# Fitting a nanobody to a GGDEF domain

The surface this nanobody covers is largely hydrophobic: a few strands, a neighboring helix and nearby loops of a GGDEF domain-containing protein from Holdemanella. Every structure and binding outcome here is a prediction, with no experimental measurement behind it.

Target sequence: MTNVSVKPKLNNKEHCCFLILDVDAFKSVNDNYGHAAGDKVLENLGLLFKNHFRQSDIVGRIGGDEFIILIQDENIAESRIQSLLQKVNELKIEELKDFKLSIRIGIAFAPKDGTTFMELYRHADQALYQTKRTGKNNYKICKNDEI

Starting nanobody: QVQLQESGGGLVMTGGSLRLSCAVSGRTPDGLILAWFRQAPGKEREFVSGMVWIADLKYSADSVKDRFTISRDKTKNTVYLQMNSLKPEDTAVYYCAAIDAEEALITSEPDEFDYWGQGTQVTVSS

Computed backbone of the complex, before any changes:
Amino acid sequence: MTNVSVKPKLNNKEHCCFLILDVDAFKSVNDNYGHAAGDKVLENLGLLFKNHFRQSDIVGRIGGDEFIILIQDENIAESRIQSLLQKVNELKIEELKDFKLSIRIGIAFAPKDGTTFMELYRHADQALYQTKRTGKNNYKICKNDEI
Amino acid sequence: QVQLQESGGGLVMTGGSLRLSCAVSGRTPDGLILAWFRQAPGKEREFVSGMVWIADLKYSADSVKDRFTISRDKTKNTVYLQMNSLKPEDTAVYYCAAIDAEEALITSEPDEFDYWGQGTQVTVSS
Repeated sequence: MTNVSVKPKLNNKEHCCFLILDVDAFKSVNDNYGHAAGDKVLENLGLLFKNHFRQSDIVGRIGGDEFIILIQDENIAESRIQSLLQKVNELKIEELKDFKLSIRIGIAFAPKDGTTFMELYRHADQALYQTKRTGKNNYKICKNDEI
Repeated sequence: QVQLQESGGGLVMTGGSLRLSCAVSGRTPDGLILAWFRQAPGKEREFVSGMVWIADLKYSADSVKDRFTISRDKTKNTVYLQMNSLKPEDTAVYYCAAIDAEEALITSEPDEFDYWGQGTQVTVSS
């Protein structure tokens, strides 16, 4: 038992919120407004996310239209999630005219839902998938005992 | 399995810039967390900057976050460290390191990384 592997911990904290976000109807944005407009959407969203979260929070992007946000905090207030959803809805991008952007969010928590990047990613992605059953502009939190 | 090869070190004047490269071979970097560490003479190895490759998710030590930028080139399987506004205090051997993203989330602890390069010397002169 002296060689039991110790699971890695976050840099300065044991707890985080792991968010996966995708852009609702992003294929339609590209199809209707062109790929240059789609690229503009992703650029504006990246800036919005970096400005919405603290300097200590980490924003990344997995190909296409998915973003990952790592919040070094035990929880995230629902009001912050709703504020984020609203800020995306209010985003004005000239190339999209009156088209209203929205996102979906899947959320997992370390260590409750996992302690590694891939564990948290899989659980947050599962929660994101569940949002697709309830419509656009929404979020779901991963349930503790889900596989 | 994973091999890491650093390059791009050298001598640079205070205020100058330098870009380090870390070529990843043996497997694709898709499942890796990659990081730069540095070690000055007589000091412990310290974290500089890291990334989760597949998510392009980047994190840096507070002391360098305004001057150093980690990045990747997916076509070359290479991680870069762009170092700007260099100071004599940045003089060190810089190491590239990696760990499987199935084994860690975000880490800056050198003893948690499984794979290491040979290092490249950076010297910042007054």

Residues are numbered sequentially along each chain, without an antibody numbering scheme. Each mutant is made from the working design, the best so far, and compared with it. All swaps are in the binder.

## 1. L57S/A101S/L105F

Binder L57 in CDR2 rests on target I58, G60, I68 and L70. In CDR3, A101 touches target M118 and hydrogen-bonds to its backbone, while L105 lies among target L10, F18, L70, T116, F117 and L120. What does changing all three do?

Computed binding goes down sharply, and no reliable pose emerges. Lost hydrophobic contact at 57 or crowding at 105 could be responsible, but the swaps cannot be separated.

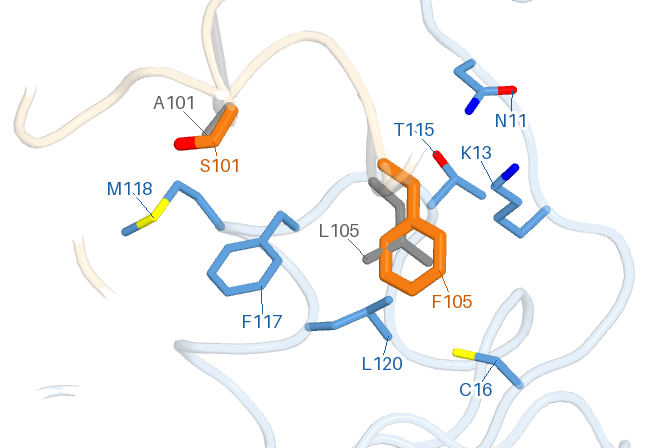
L105F and A101S near target F117, M118 and L120, with old side chains in gray, new ones in orange and target residues in blue. Here and below, any dashes link polar atoms that lie close in one sampled model; a bond that most other predictions lack is treated as absent in the text.

## 2. A101I/L105V/I106V

Binder A101 meets target M118, L105 sits in its hydrophobic cluster, and I106 touches target L70. What if the first grows while the others shrink?

Predicted binding is about unchanged. In a shifted pose, I101 touches target F117 and M118, and its backbone bond moves to F117. V105 loses target L10, F18 and F117 but gains P8, and V106 meets L10. Gains and losses may cancel, and the starting design stays.

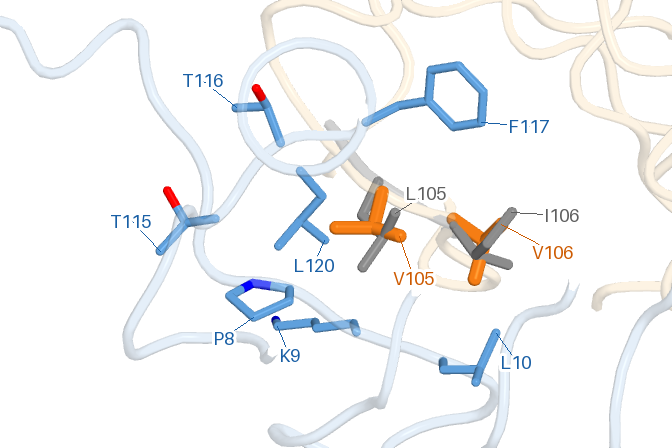
L105V and I106V near target P8, L10, F117 and L120.

## 3. L57V/I106N/E112R

Binder L57 and I106 both touch target L70, whereas E112 has no lasting contact. How does this trio fare?

The mutant is predicted to bind much more weakly, and its placement is uncertain. Shortening one hydrophobic side chain and making another polar may weaken the packing, though the charge reversal could also matter.

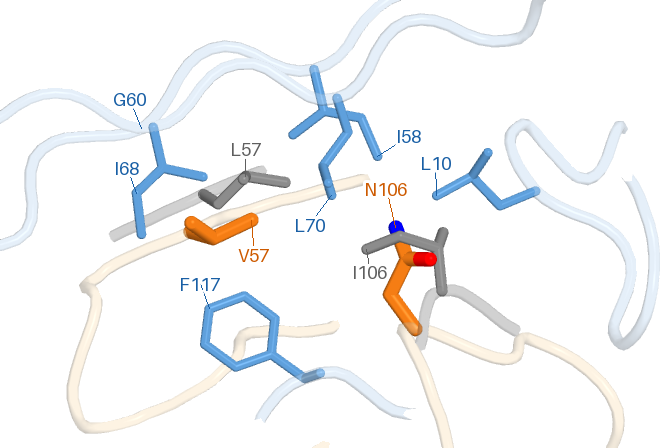
L57V and I106N near target I58, I68 and L70.

## 4. A101S

Binder A101 touches target M118 and bonds to its backbone. What does adding a hydroxyl do?

Computed binding goes up, and this becomes the working design. S101 lies against target F117 and forms backbone hydrogen bonds with both F117 and M118. The extra bond may seat CDR3 better, even though binder L57 loses target L70.

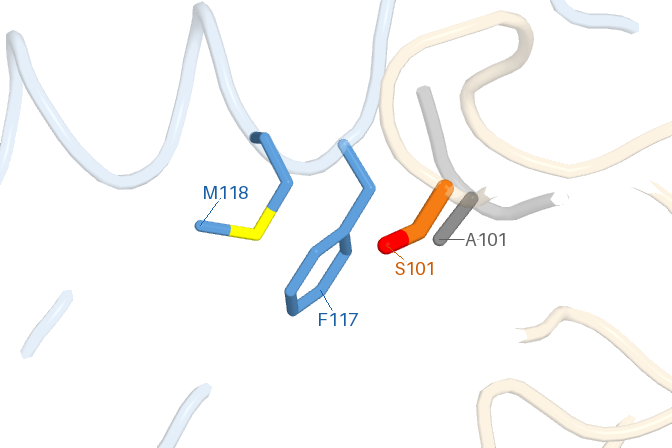
A101S beside target F117 and M118.

## 5. Y59S

Binder Y59 in CDR2 only grazes target I58. What happens without its ring?

The predicted effect is strongly negative. S59 does contact target I58, and binder L57 gains target V59, but binder L105 loses target T116 and binder I106 loses target L70. The ring may help position the loops around it.

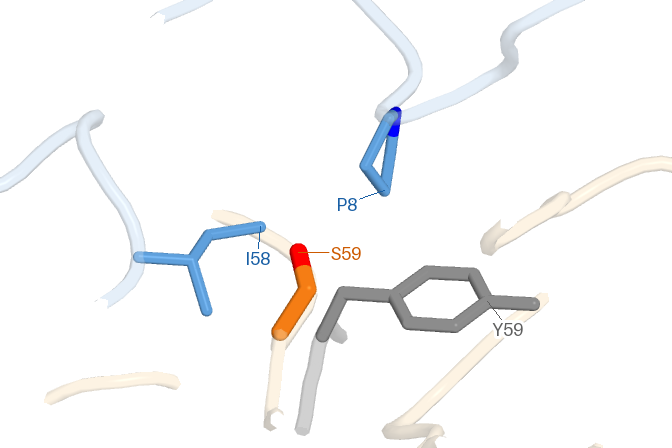
Y59S near target P8 and I58.

## 6. K58T/I99V/S101A

Binder K58 brushes target I58, I99 has no stable contact, and S101 bonds to target F117 and M118. What follows from trimming all three?

The combination is computed to be unfavorable. T58 and V99 add no contacts, and A101 loses the F117 bond. Binder A55 also loses target F117, and binder L57 replaces L105 against target L70. Undoing the earlier swap plausibly contributes, though the other two may as well.

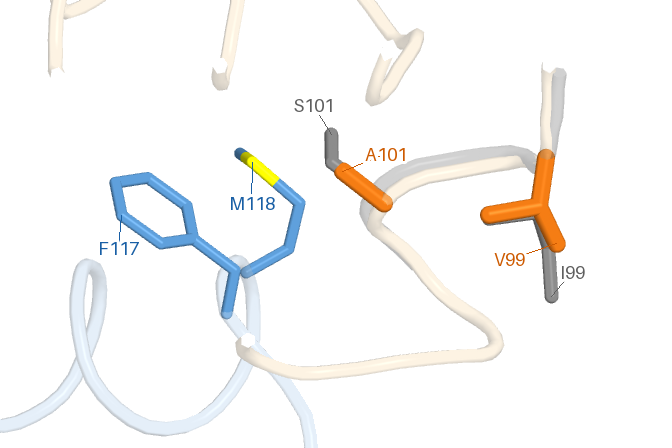
S101A and I99V with target F117 and M118.

## 7. L57M

Binder L57 now rests on target I58 and I68. How does a longer, unbranched side chain compare?

The mutant is predicted to bind more tightly and takes over as the working design. The pose shifts, and M57 keeps both contacts while adding target L70 and F117. Methionine's flexibility probably lets it span strands and helix.

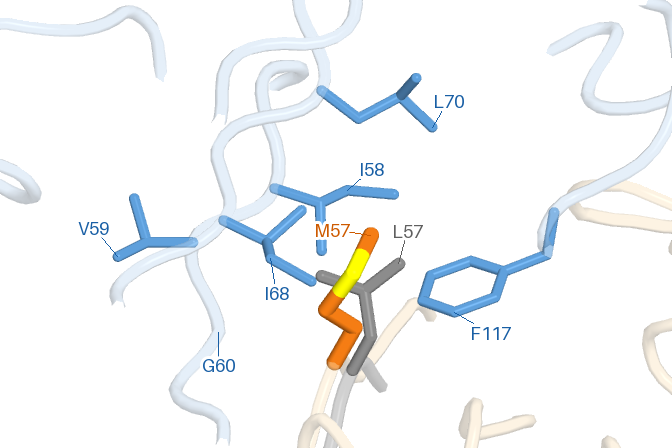
L57M among target I58, I68, L70 and F117.

## 8. I106V

Binder I106 now lies against target L10 and L70. Does one methyl group matter?

Computed binding holds level. V106 keeps both contacts, so valine seems large enough, but the working design retains isoleucine.

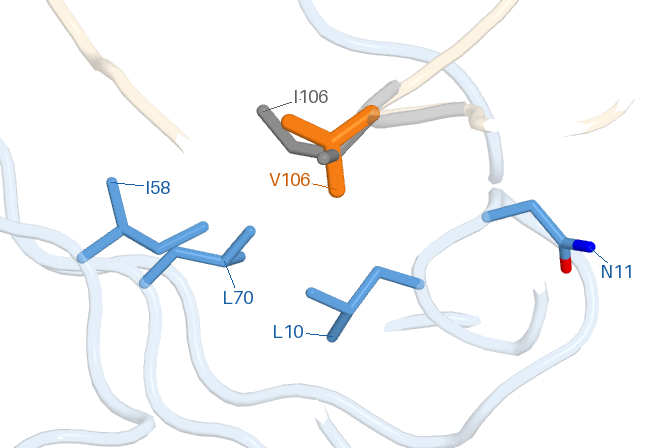
I106V near target L10 and L70.

## 9. I106A

What if binder I106, still against target L10 and L70, is cut back to alanine?

Computed binding goes down. A106 loses L10 and scarcely reaches L70, suggesting that this spot needs more hydrophobic bulk than a methyl group supplies.

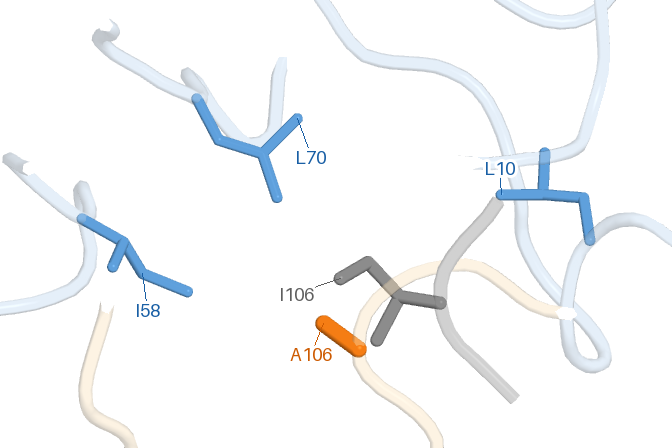
I106A near target L10 and L70.

## 10. S108T

Binder S108 in CDR3 skims target K7 and P8. What does a branched side chain change?

The predicted effect is neutral, and serine stays. T108 makes no lasting contact, so this edge probably contributes little.

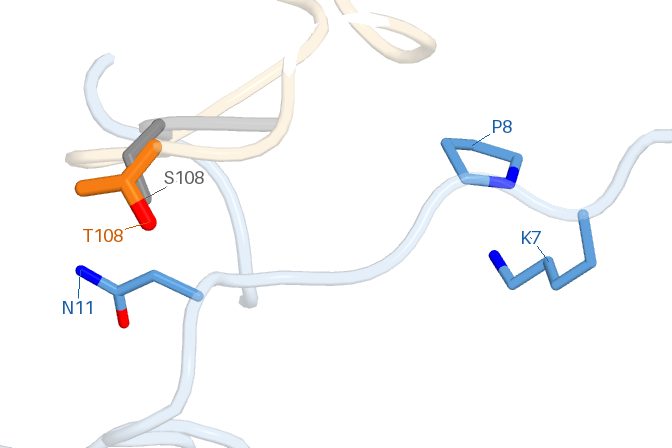
S108T near target K7, P8 and N11.

## 11. A55K

Binder A55 in CDR2 makes a backbone hydrogen bond with target R61 and nestles against target I62 and F117. How is a long, charged side chain received?

The swap is computed to be highly unfavorable. The pose moves, K55 lies on target F117 and Y121, and the R61 bond passes to binder K58. Binder M57 trades target I58, L70 and F117 for G60 and I62. Lysine probably cannot fit where alanine sits, so the loop is displaced.

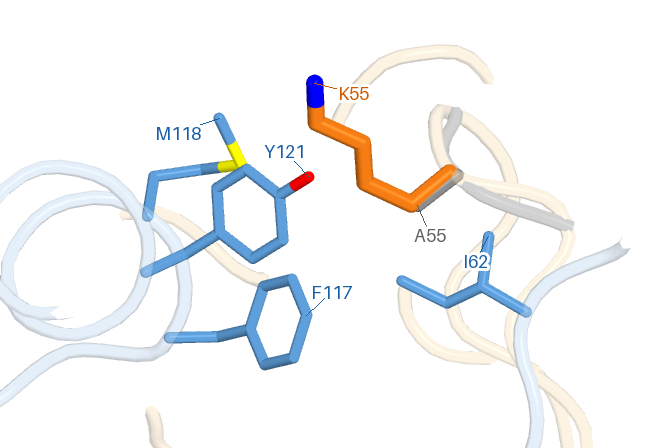
A55K near target I62, F117 and Y121, with the old binder laid onto the new pose.

## 12. T107V

Binder T107 in CDR3 is in faint contact with target N11. What if its hydroxyl becomes a methyl?

Predicted binding hardly moves, and threonine remains. V107 finds no stable partner, so the added hydrophobic surface apparently goes unused.

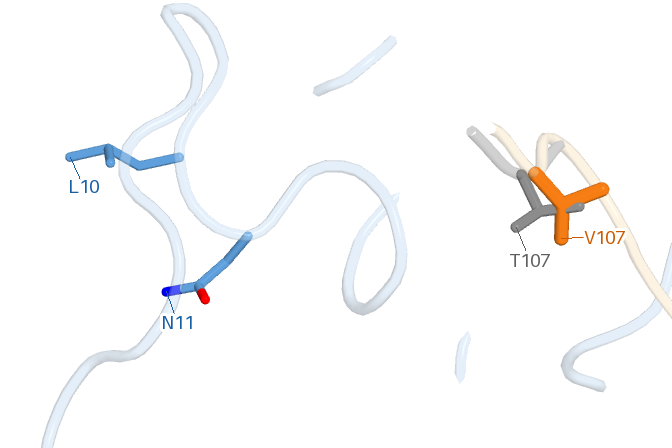
T107V near target L10 and N11.

## 13. Y59F

Binder Y59 lightly touches target I58. What happens when only its hydroxyl is removed?

The swap is computed to be neutral and is not adopted. F59 rests on target P8 and I58. Set beside Y59S, this suggests that the ring matters and its hydroxyl does not.

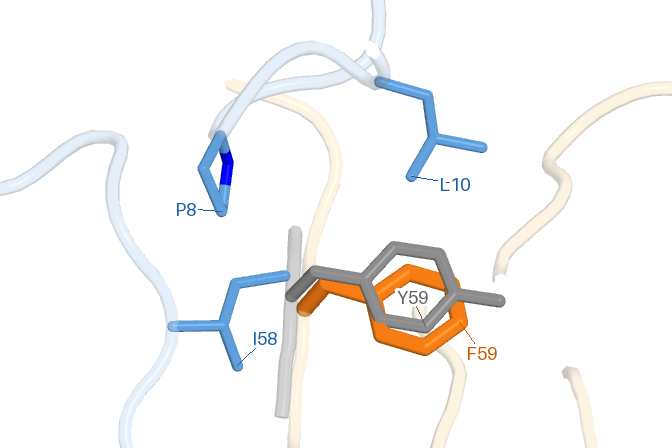
Y59F near target P8, L10 and I58.

## 14. A55I/T107V/S108A

Binder A55 bonds to target R61 and touches I62 and F117, while T107 and S108 skim target N11, K7 and P8. What comes of making all three more hydrophobic?

Computed binding goes down steeply, with no dependable pose. T107V alone is neutral and position 108 is peripheral, so crowding at 55 is the likeliest cause, though it is not isolated here.

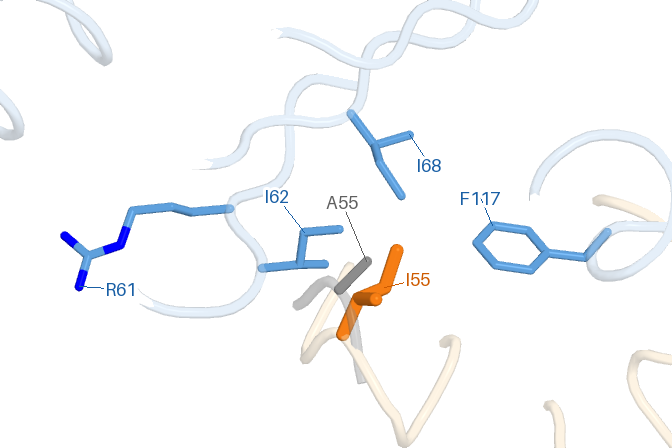
A55I near target R61, I62 and F117.

## 15. S101I/E103K/D111E

In CDR3, binder S101 bonds to target F117 and M118, E103 grazes target T116, and D111 has no regular partner. How do these swaps work together?

The predicted effect is positive, giving a new working design. I101 keeps both backbone bonds and now covers M118 as well as F117. K103 still only grazes T116, E111 stays free, and binder framework residue D62 gains a hydrogen bond to target S5. Fuller packing at 101 may help, but no single swap can be credited.

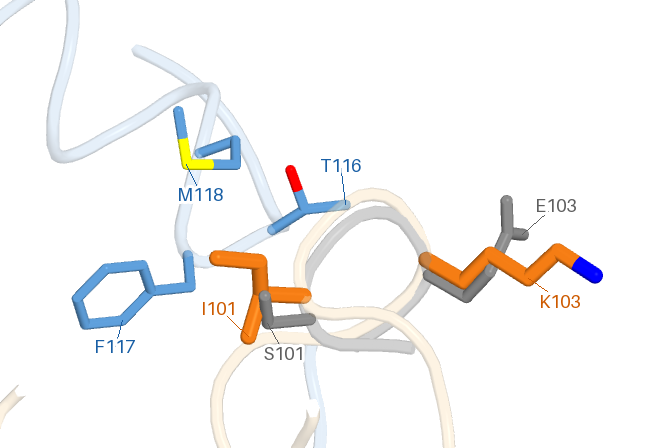
S101I and E103K near target T116, F117 and M118.

## 16. P110A

Binder P110 in CDR3 has no persistent target contact. What does removing proline's backbone constraint do?

Computed binding stays about the same, so proline is kept. A110 gains no partner, the pose shifts, and binder D62 loses its bond to target S5, which suggests that this bond is dispensable.

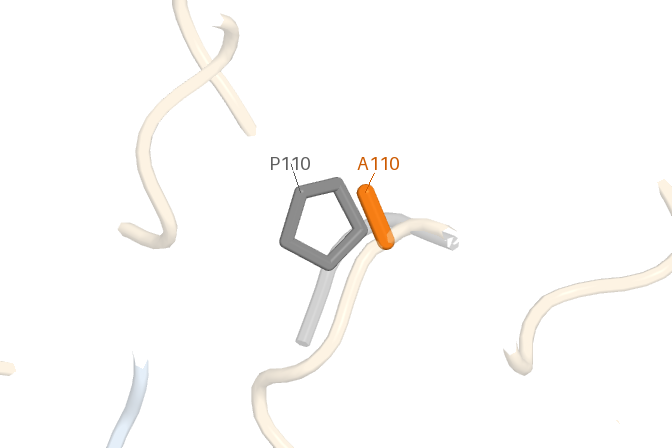
P110A, with no target residue close enough to be drawn.

## What the target wants

The best design is mutant 15, carrying L57M/A101I/E103K/D111E relative to the start. It is predicted to bind much more tightly than the starting nanobody, with a confidently modelled interface.

Final nanobody: QVQLQESGGGLVMTGGSLRLSCAVSGRTPDGLILAWFRQAPGKEREFVSGMVWIADMKYSADSVKDRFTISRDKTKNTVYLQMNSLKPEDTAVYYCAAIDIEKALITSEPEEFDYWGQGTQVTVSS

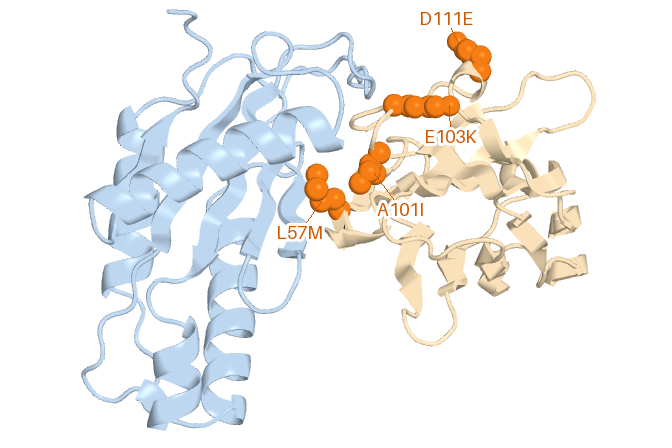
The final complex, with the target in pale blue, the binder in pale orange and side chains that differ from the start as orange spheres.

The predictions favor hydrophobic packing anchored by backbone hydrogen bonds. In CDR2, they favor a small residue at 55, whose backbone meets target R61, a flexible methionine at 57 over target I58, I68 and L70, and an aromatic ring at 59. Binder V52 and I54, never varied, also cover target F117.

In CDR3, the favored designs bond to the backbone of target F117 and M118 through position 101, with binder A104 also bonding to F117. Serine at 101 improves on alanine, and isoleucine appears in the best combination. Binder L105, never varied alone, lies among target F18, L70, F117 and L120, while 106 needs valine or isoleucine against target L10 and L70.

The single swaps at 107, 108 and 110 offer no predicted gain. The predictions argue against bulk at 55, losing the ring at 59 and shrinking 106 to alanine.